Student: The target is a CARD domain-containing protein from Amphimedon queenslandica: MNYATLVDAITNNLYRVTNGLYAKGLIPMETVSHIQTANAISDIVKSGQLMSVLQKQLEASSTPEQYLTEVCHILINQQHRTLTDIATSILHQLGKSKLVNVGSHTALPSPLHDESKAPVTNRR

The starting design is a 72-residue minibinder: DSDKKKVRFELRILRRWARVYQGRLDRYKRELKKNPDNSGVNATLKLIIIFIRAIIKILEPFIDELIRILKS

This is the structural model for those sequences.
């Protein structure tokens, strides 16, 4: 991955990701306003600020697995390879990090379900 | 010159983020080990750890590319 491609992935998608997250109620309006109006701050710094907000929202969420999943869907919707790779890495690790409740109430996951390998479009 | 100055500035910022997120990762891993029997807290800590690992994975190739540009 070269520098121009990586910068493009972060900076050109920053505003689309920010707006998508807000439309789904995943970040507060204060974050959107800051990112859109802070013209003296580089987009790379703004991206770091967005990541910090996402971490805080995740820490505060009553449904953190669902929160992460929704964030990942926003990233995939940008149809950018770097963002999709990030999102799929997170989703993959969520499948490995089964919570007790997830495992219990989905105790249906026999080998037939292939340990819940039938999620996305049955791509499980 | 001026392009390399921008690259050095951005590299400094990204290295600071990497240190911050690595420190947070280490802290959350320690918290996870302190509370092995608290399944609710551990579930949340595991999710935060997953998120932070993804951030670090984003930063590494970007940092490497900026270093390569400065060496060229």

Where do they meet?

Tutor: Two binder helices lie against a mostly helical surface. Binder F51 sits among target L54, Q55, L58 and L68, while binder F62 meets target Y3, L6 and I10. From the first helix, binder W17 rests on target G48, and binder R24 and Y28 hydrogen-bond to target Q55. All these structures and binding effects come from computation, not measurement.

Student: Each candidate makes replacements in the template, the best binder so far. Should I worry about K46R?

Tutor: No, predicted binding stays about the same. The lysine has no steady partner, and arginine only grazes target S97. The template stays.

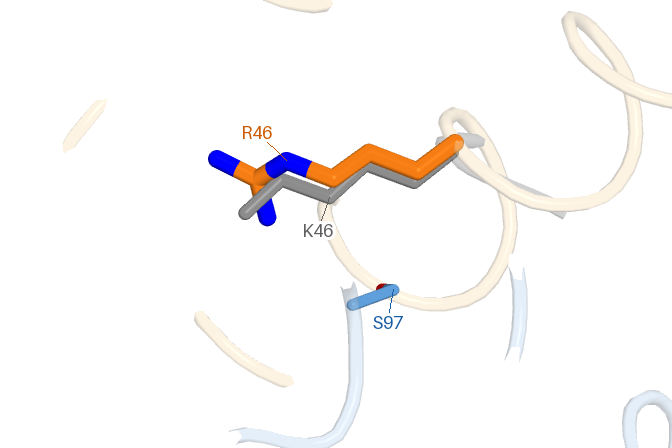
K46R near target S97, with the old side chain gray, the new one orange and target residues blue. Only one of the repeated predictions is pictured each time, with dashes for its possible hydrogen bonds; the text counts only contacts that most of the models share.

Student: In which direction does L14F+R24F+E65K+I69V push binding?

Tutor: Sharply downward, in the prediction. Phenylalanine cannot reproduce R24's hydrogen bond to target Q55, and the other replacements alter side chains beside target I44, N2 and Y3. No reliable bound arrangement emerges, so the cause is unresolved.

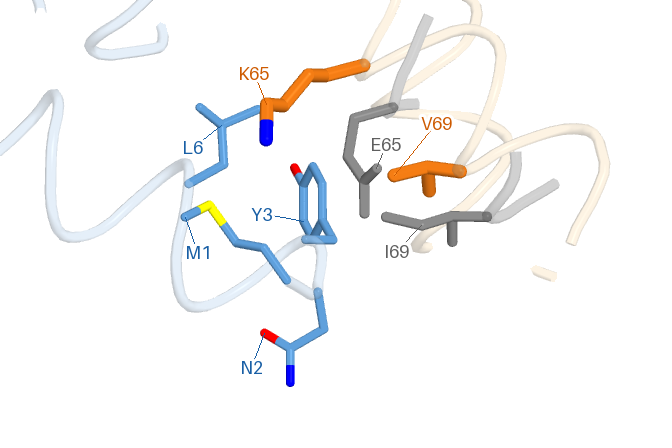
E65K and I69V with target M1, N2, Y3 and L6.

Student: Rate L47I+S72Q: helps, hurts, or neutral?

Tutor: It is predicted to help. On the second helix, isoleucine keeps leucine's contacts with target P64, E65 and L68 and adds L58. Binder position 72 has no steady contact either way, so a better hydrophobic fit at 47 is plausible, though not isolated. Both enter the template.

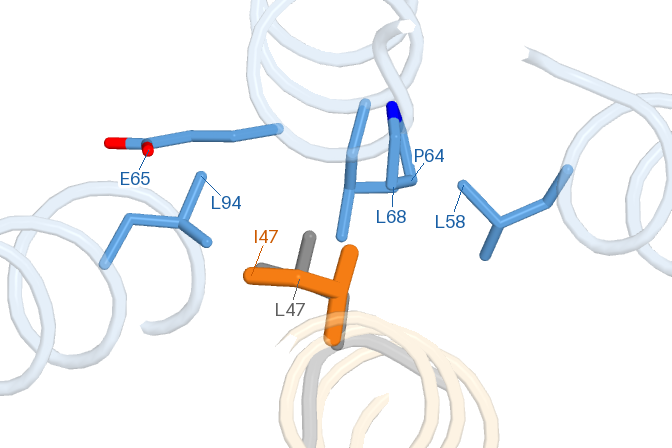
L47I with target L58, P64, E65, L68 and L94.

Student: What does F51Q+A54N+L59M do to affinity?

Tutor: It greatly reduces predicted affinity, leaving no dependable placement for the binder. F51 lies among target leucines and A54 against target I90, so polar amides probably suit these surfaces poorly. The three replacements cannot be judged separately.

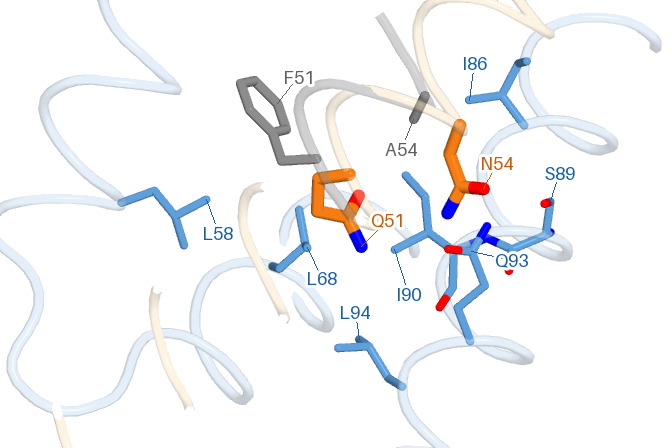
F51Q and A54N laid onto the earlier pose, with target L58, L68, I86 and I90.

Student: Does A54I+K57R+L59M+I69R impair binding?

Tutor: Yes, modelled binding is impaired. I54 still meets target I90, but R57 loses lysine's hydrogen bond to target S89, and R69 loses isoleucine's contact with target Y3. The binder also shifts, and these losses may add up.

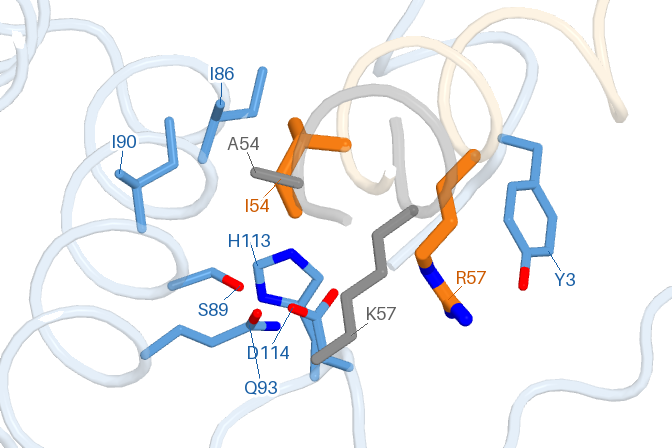
A54I and K57R with target Y3, I86, S89 and I90.

Student: Should I worry about K6I+R24N+I52V+A54Q?

Tutor: Yes, binding is predicted to worsen. Binder position 6 lets go of target Y3, and the shorter N24 loses arginine's hydrogen bond to target Q55. V52 sits closer against that glutamine and Q54 adds target I86, apparently without compensating.

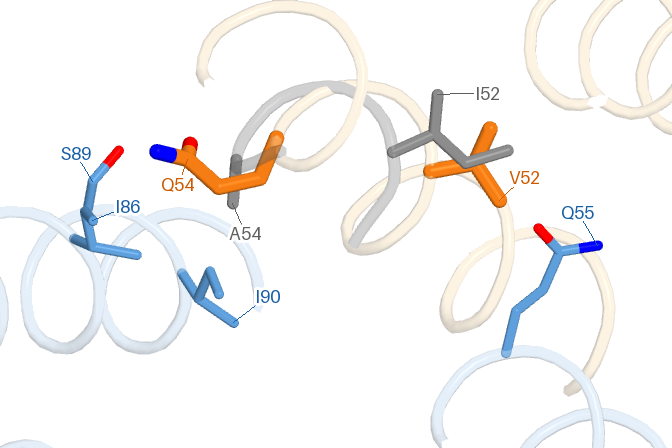
A54Q and I52V with target Q55, I86, S89 and I90.

Student: Which way does Y21R+K46R push binding?

Tutor: Upward, by prediction. On the first helix, Y21 hydrogen-bonds to target S52, whereas the long, flexible arginine bonds to both S52 and Q55. The binder shifts, and its R24 trades target Q55 for a salt bridge with target E59. Since K46R alone is neutral in the starting design, Y21R is the likelier cause. Both are kept.

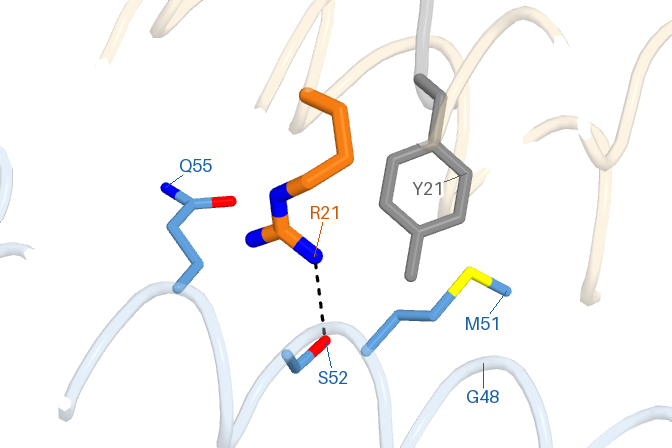
Y21R with target G48, M51, S52 and Q55.

Student: Does F62M help, hurt, or do neither?

Tutor: It helps predicted binding and joins the template. Phenylalanine touches target L6 and I10, while methionine reaches V7, I10 and I44 as the binder resettles. A flexible chain probably follows this hydrophobic patch better than a rigid ring.

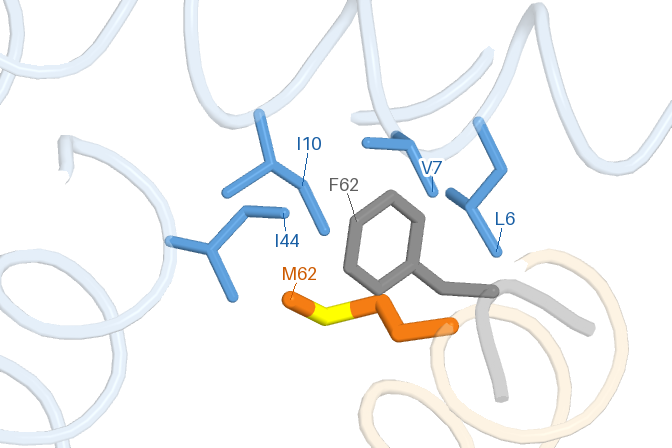
F62M with target L6, V7, I10 and I44.

Student: What happens to affinity with L14M+R46Q+I52V?

Tutor: It is expected to fall. M14 keeps target I44 and adds V45, Q46 brushes target S97, and V52 retains target Q55. These contacts do not explain the decline.

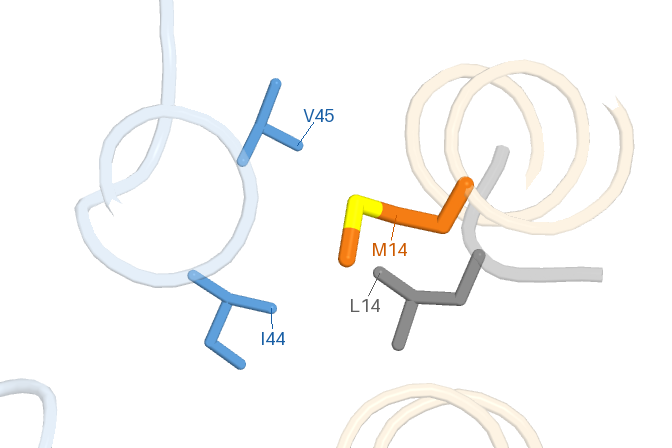
L14M with target I44 and V45.

Student: Does E10K+W17I+S39R+E65D impair binding?

Tutor: Yes, severely, in the prediction. K10 reverses a charge and loses the hydrogen bond to target S42. Tryptophan covers target V45 and G48, but I17 only skims the surface, perhaps too small to fill the space over a glycine. D65 loses target A4 and V7, and the binder moves.

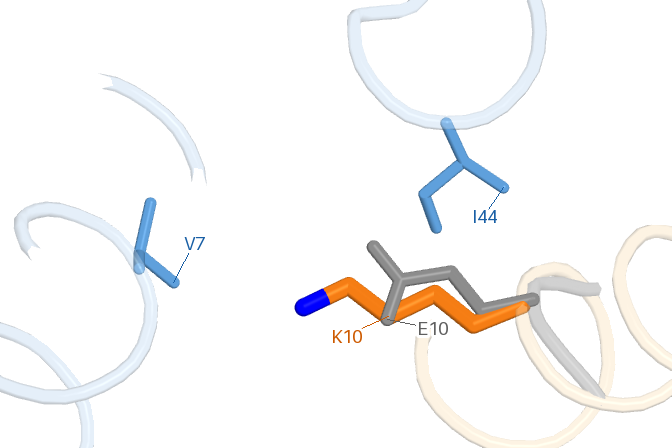
E10K with target V7 and I44, the old binder laid onto the new pose.

Student: Is E10S+A43E+I50L+D64K anything to worry about?

Tutor: Yes, computed binding is far worse. S10 loses the bond to target S42, and E43 brings a negative charge near target E65, probably repelling it. Where I50 touches target I90, Q93 and L94, leucine keeps only Q93 in a shifted complex. Any of these could contribute.

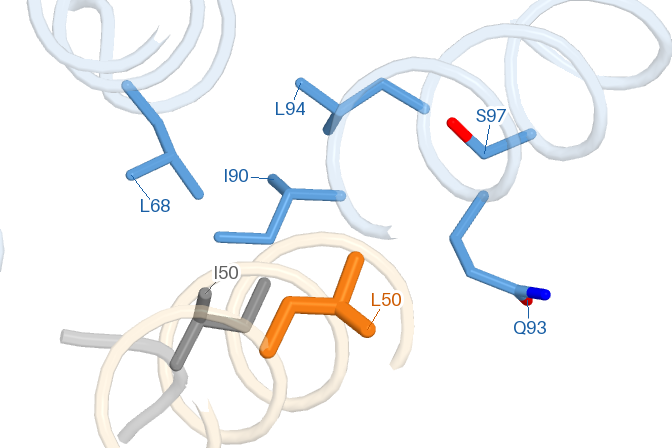
I50L with target L68, I90, Q93 and L94.

Student: In which direction does I47K push binding?

Tutor: Steeply downward, as modelled. Lysine still touches target P64, E65 and L94 but loses L58 and L68. With no other replacement involved, this suggests that the leucine-lined pocket tolerates a charge poorly, even with a glutamate nearby.

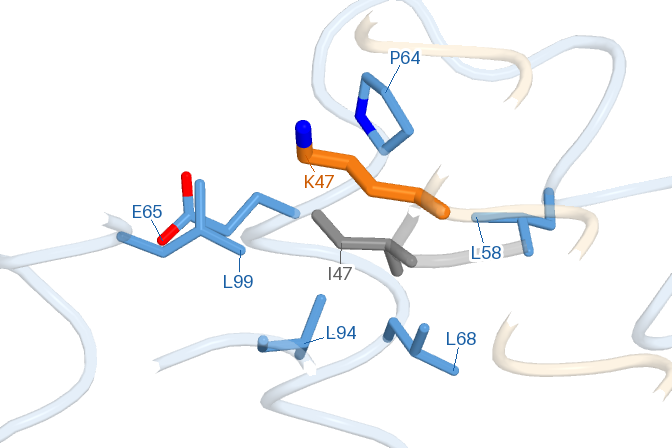
I47K with target L58, P64, E65, L68 and L94.

Student: Rate E10Y+L14Q+R21H: helps, hurts, or neutral?

Tutor: It hurts predicted binding. Y10 exchanges the bond to target S42 for contact with Y3, V7 and I44, while Q14 stays against target I44. The shorter H21 loses target S52 and Q55, and binder R24 loses its salt bridge as the complex shifts. Extra packing seems not to replace those polar links.

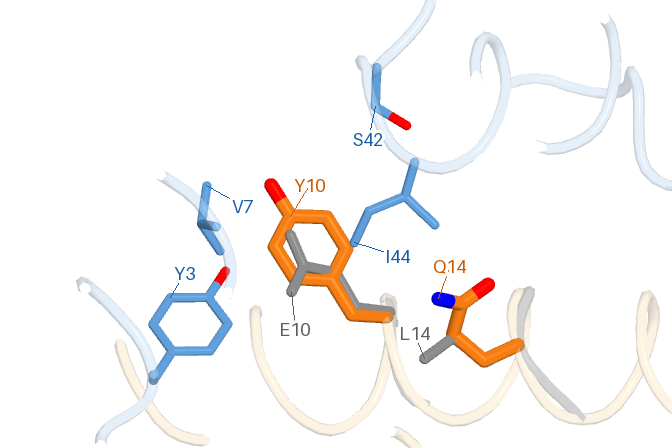
E10Y and L14Q with target Y3, V7, S42 and I44, the old binder laid onto the new pose.

Student: What does N38G+S39N+I48Y+I50M do to affinity?

Tutor: It lowers the predicted affinity. Y48 keeps target L58 and E59 and adds a hydrogen bond to the latter's backbone, but M50 loses target I90. That loss may matter, as may the two loop replacements, although neither has a steady target partner.

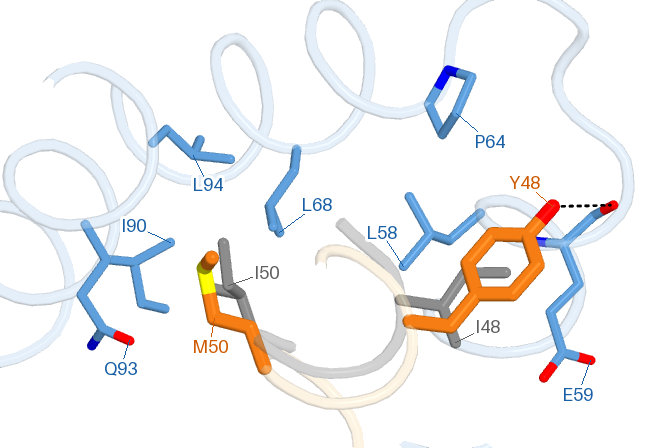
I50M and I48Y with target L58, E59, I90, Q93 and L94.

Student: Does Y28H+A54T+E65K impair binding?

Tutor: No, it improves modelled binding, and all three enter the template. Binder position 65 leaves target A4 and V7 to form a salt bridge with target D8. T54 keeps target I90, while H28 gives up tyrosine's hydrogen bond to target E59. The new charge pair may drive the gain, but E65K also appears in an earlier, much poorer combination, so it guarantees nothing.

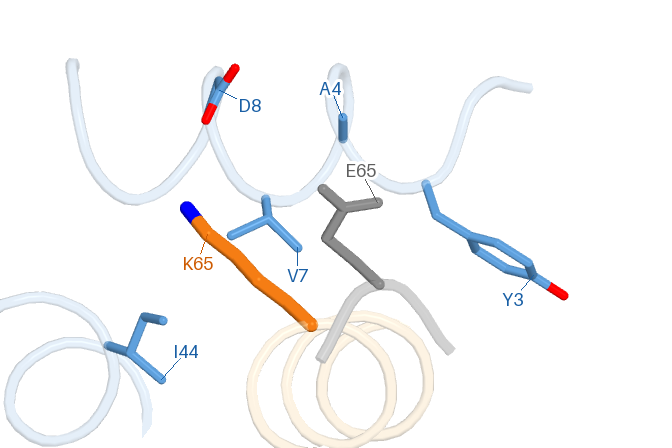
E65K with target A4, V7, D8 and I44.

Student: Should I worry about L32H+R53Q?

Tutor: Yes, binding is predicted to fall a long way. Binder position 32 has no steady target contact before or after, and 53 only grazes target Q93 either way. The contacts offer no explanation.

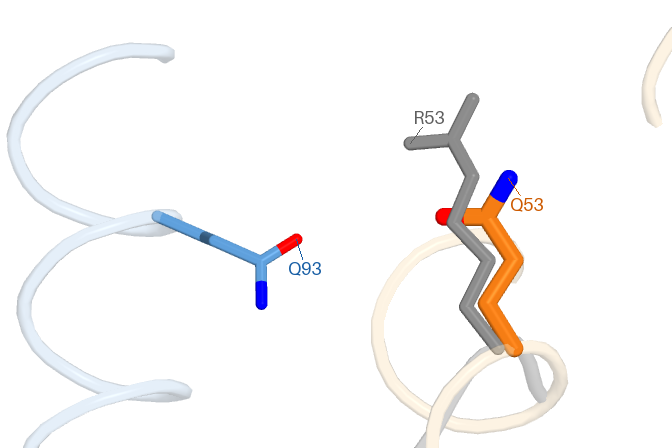
R53Q with target Q93.

Student: Which way does W17F+L32H move binding?

Tutor: Far downward, by prediction. The smaller ring keeps target G48 and Q49 but loses V45. However, both candidates containing L32H fare badly, so histidine might disturb the binder's own fold, and W17F cannot take the blame alone.

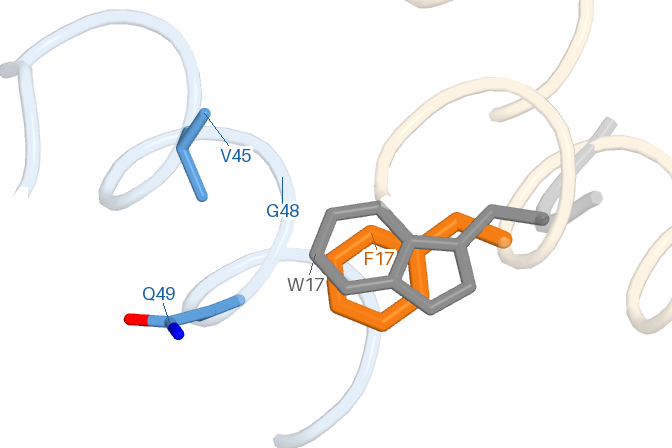
W17F with target V45, G48 and Q49.

Student: Rate A18R+D37P+E60D+P61A: helps, hurts, or neutral?

Tutor: It helps computed binding, and all four are kept. A61 retains target Y3 but loses V7, and the other three make no steady contact. Binder R21 settles against target Q55, and binder K57 against target Y3. Removing proline from a helix and placing one in a loop may steady the fold, though that is an inference.

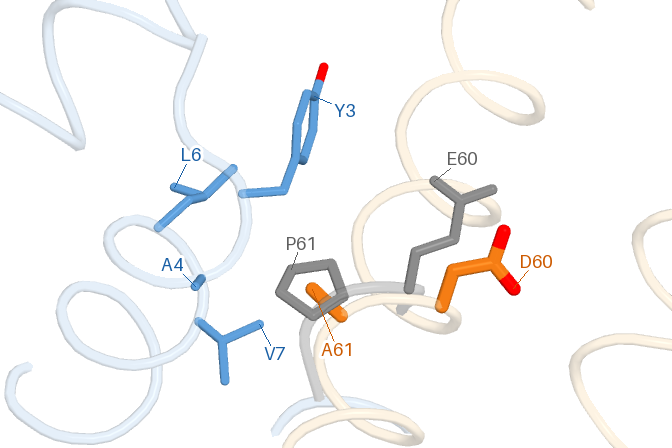
P61A and E60D with target Y3, A4, L6 and V7.

Student: Which design is best overall?

Tutor: This template, predicted to bind far better than the start: DSDKKKVRFELRILRRWRRVRQGRLDRHKRELKKNPPNSGVNATLRIIIIFIRTIIKILDAMIDKLIRILKQ

It carries A18R+Y21R+Y28H+D37P+K46R+L47I+A54T+E60D+P61A+F62M+E65K+S72Q, and its interface is modelled with confidence.

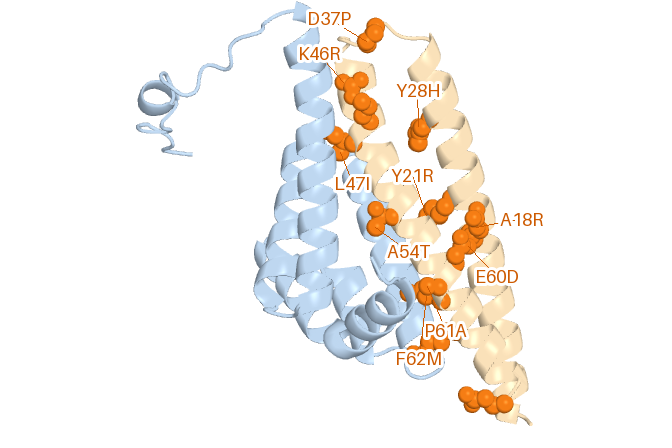
The final complex, with the target pale blue, the binder pale orange and side chains that differ from the start as orange spheres.

Student: So what does this target want from a binder?

Tutor: The predictions favor a hydrophobic face on the second helix. It sets I47 against target P64 and L94, I48 and F51 around target L58, I50 beside target L94, I55 and I58 on target M51, and flexible M62 between target V7 and I44. The evidence is cleanest at 47 and 62, where replacements appear alone.

Around that face, they favor a broad ring, W17, over target G48, along with matched polar partners: E10 for target S42, R21 for target S52 and Q55, R24 for target E59, and K65 for target D8.

They disfavor lysine at binder position 47. Less certainly, because the replacements come in groups, they also disfavor a polar residue at 51, leucine or methionine at 50, smaller side chains at 17, 21 or 24, losing glutamate at 10, an acid at 43 and histidine at 32.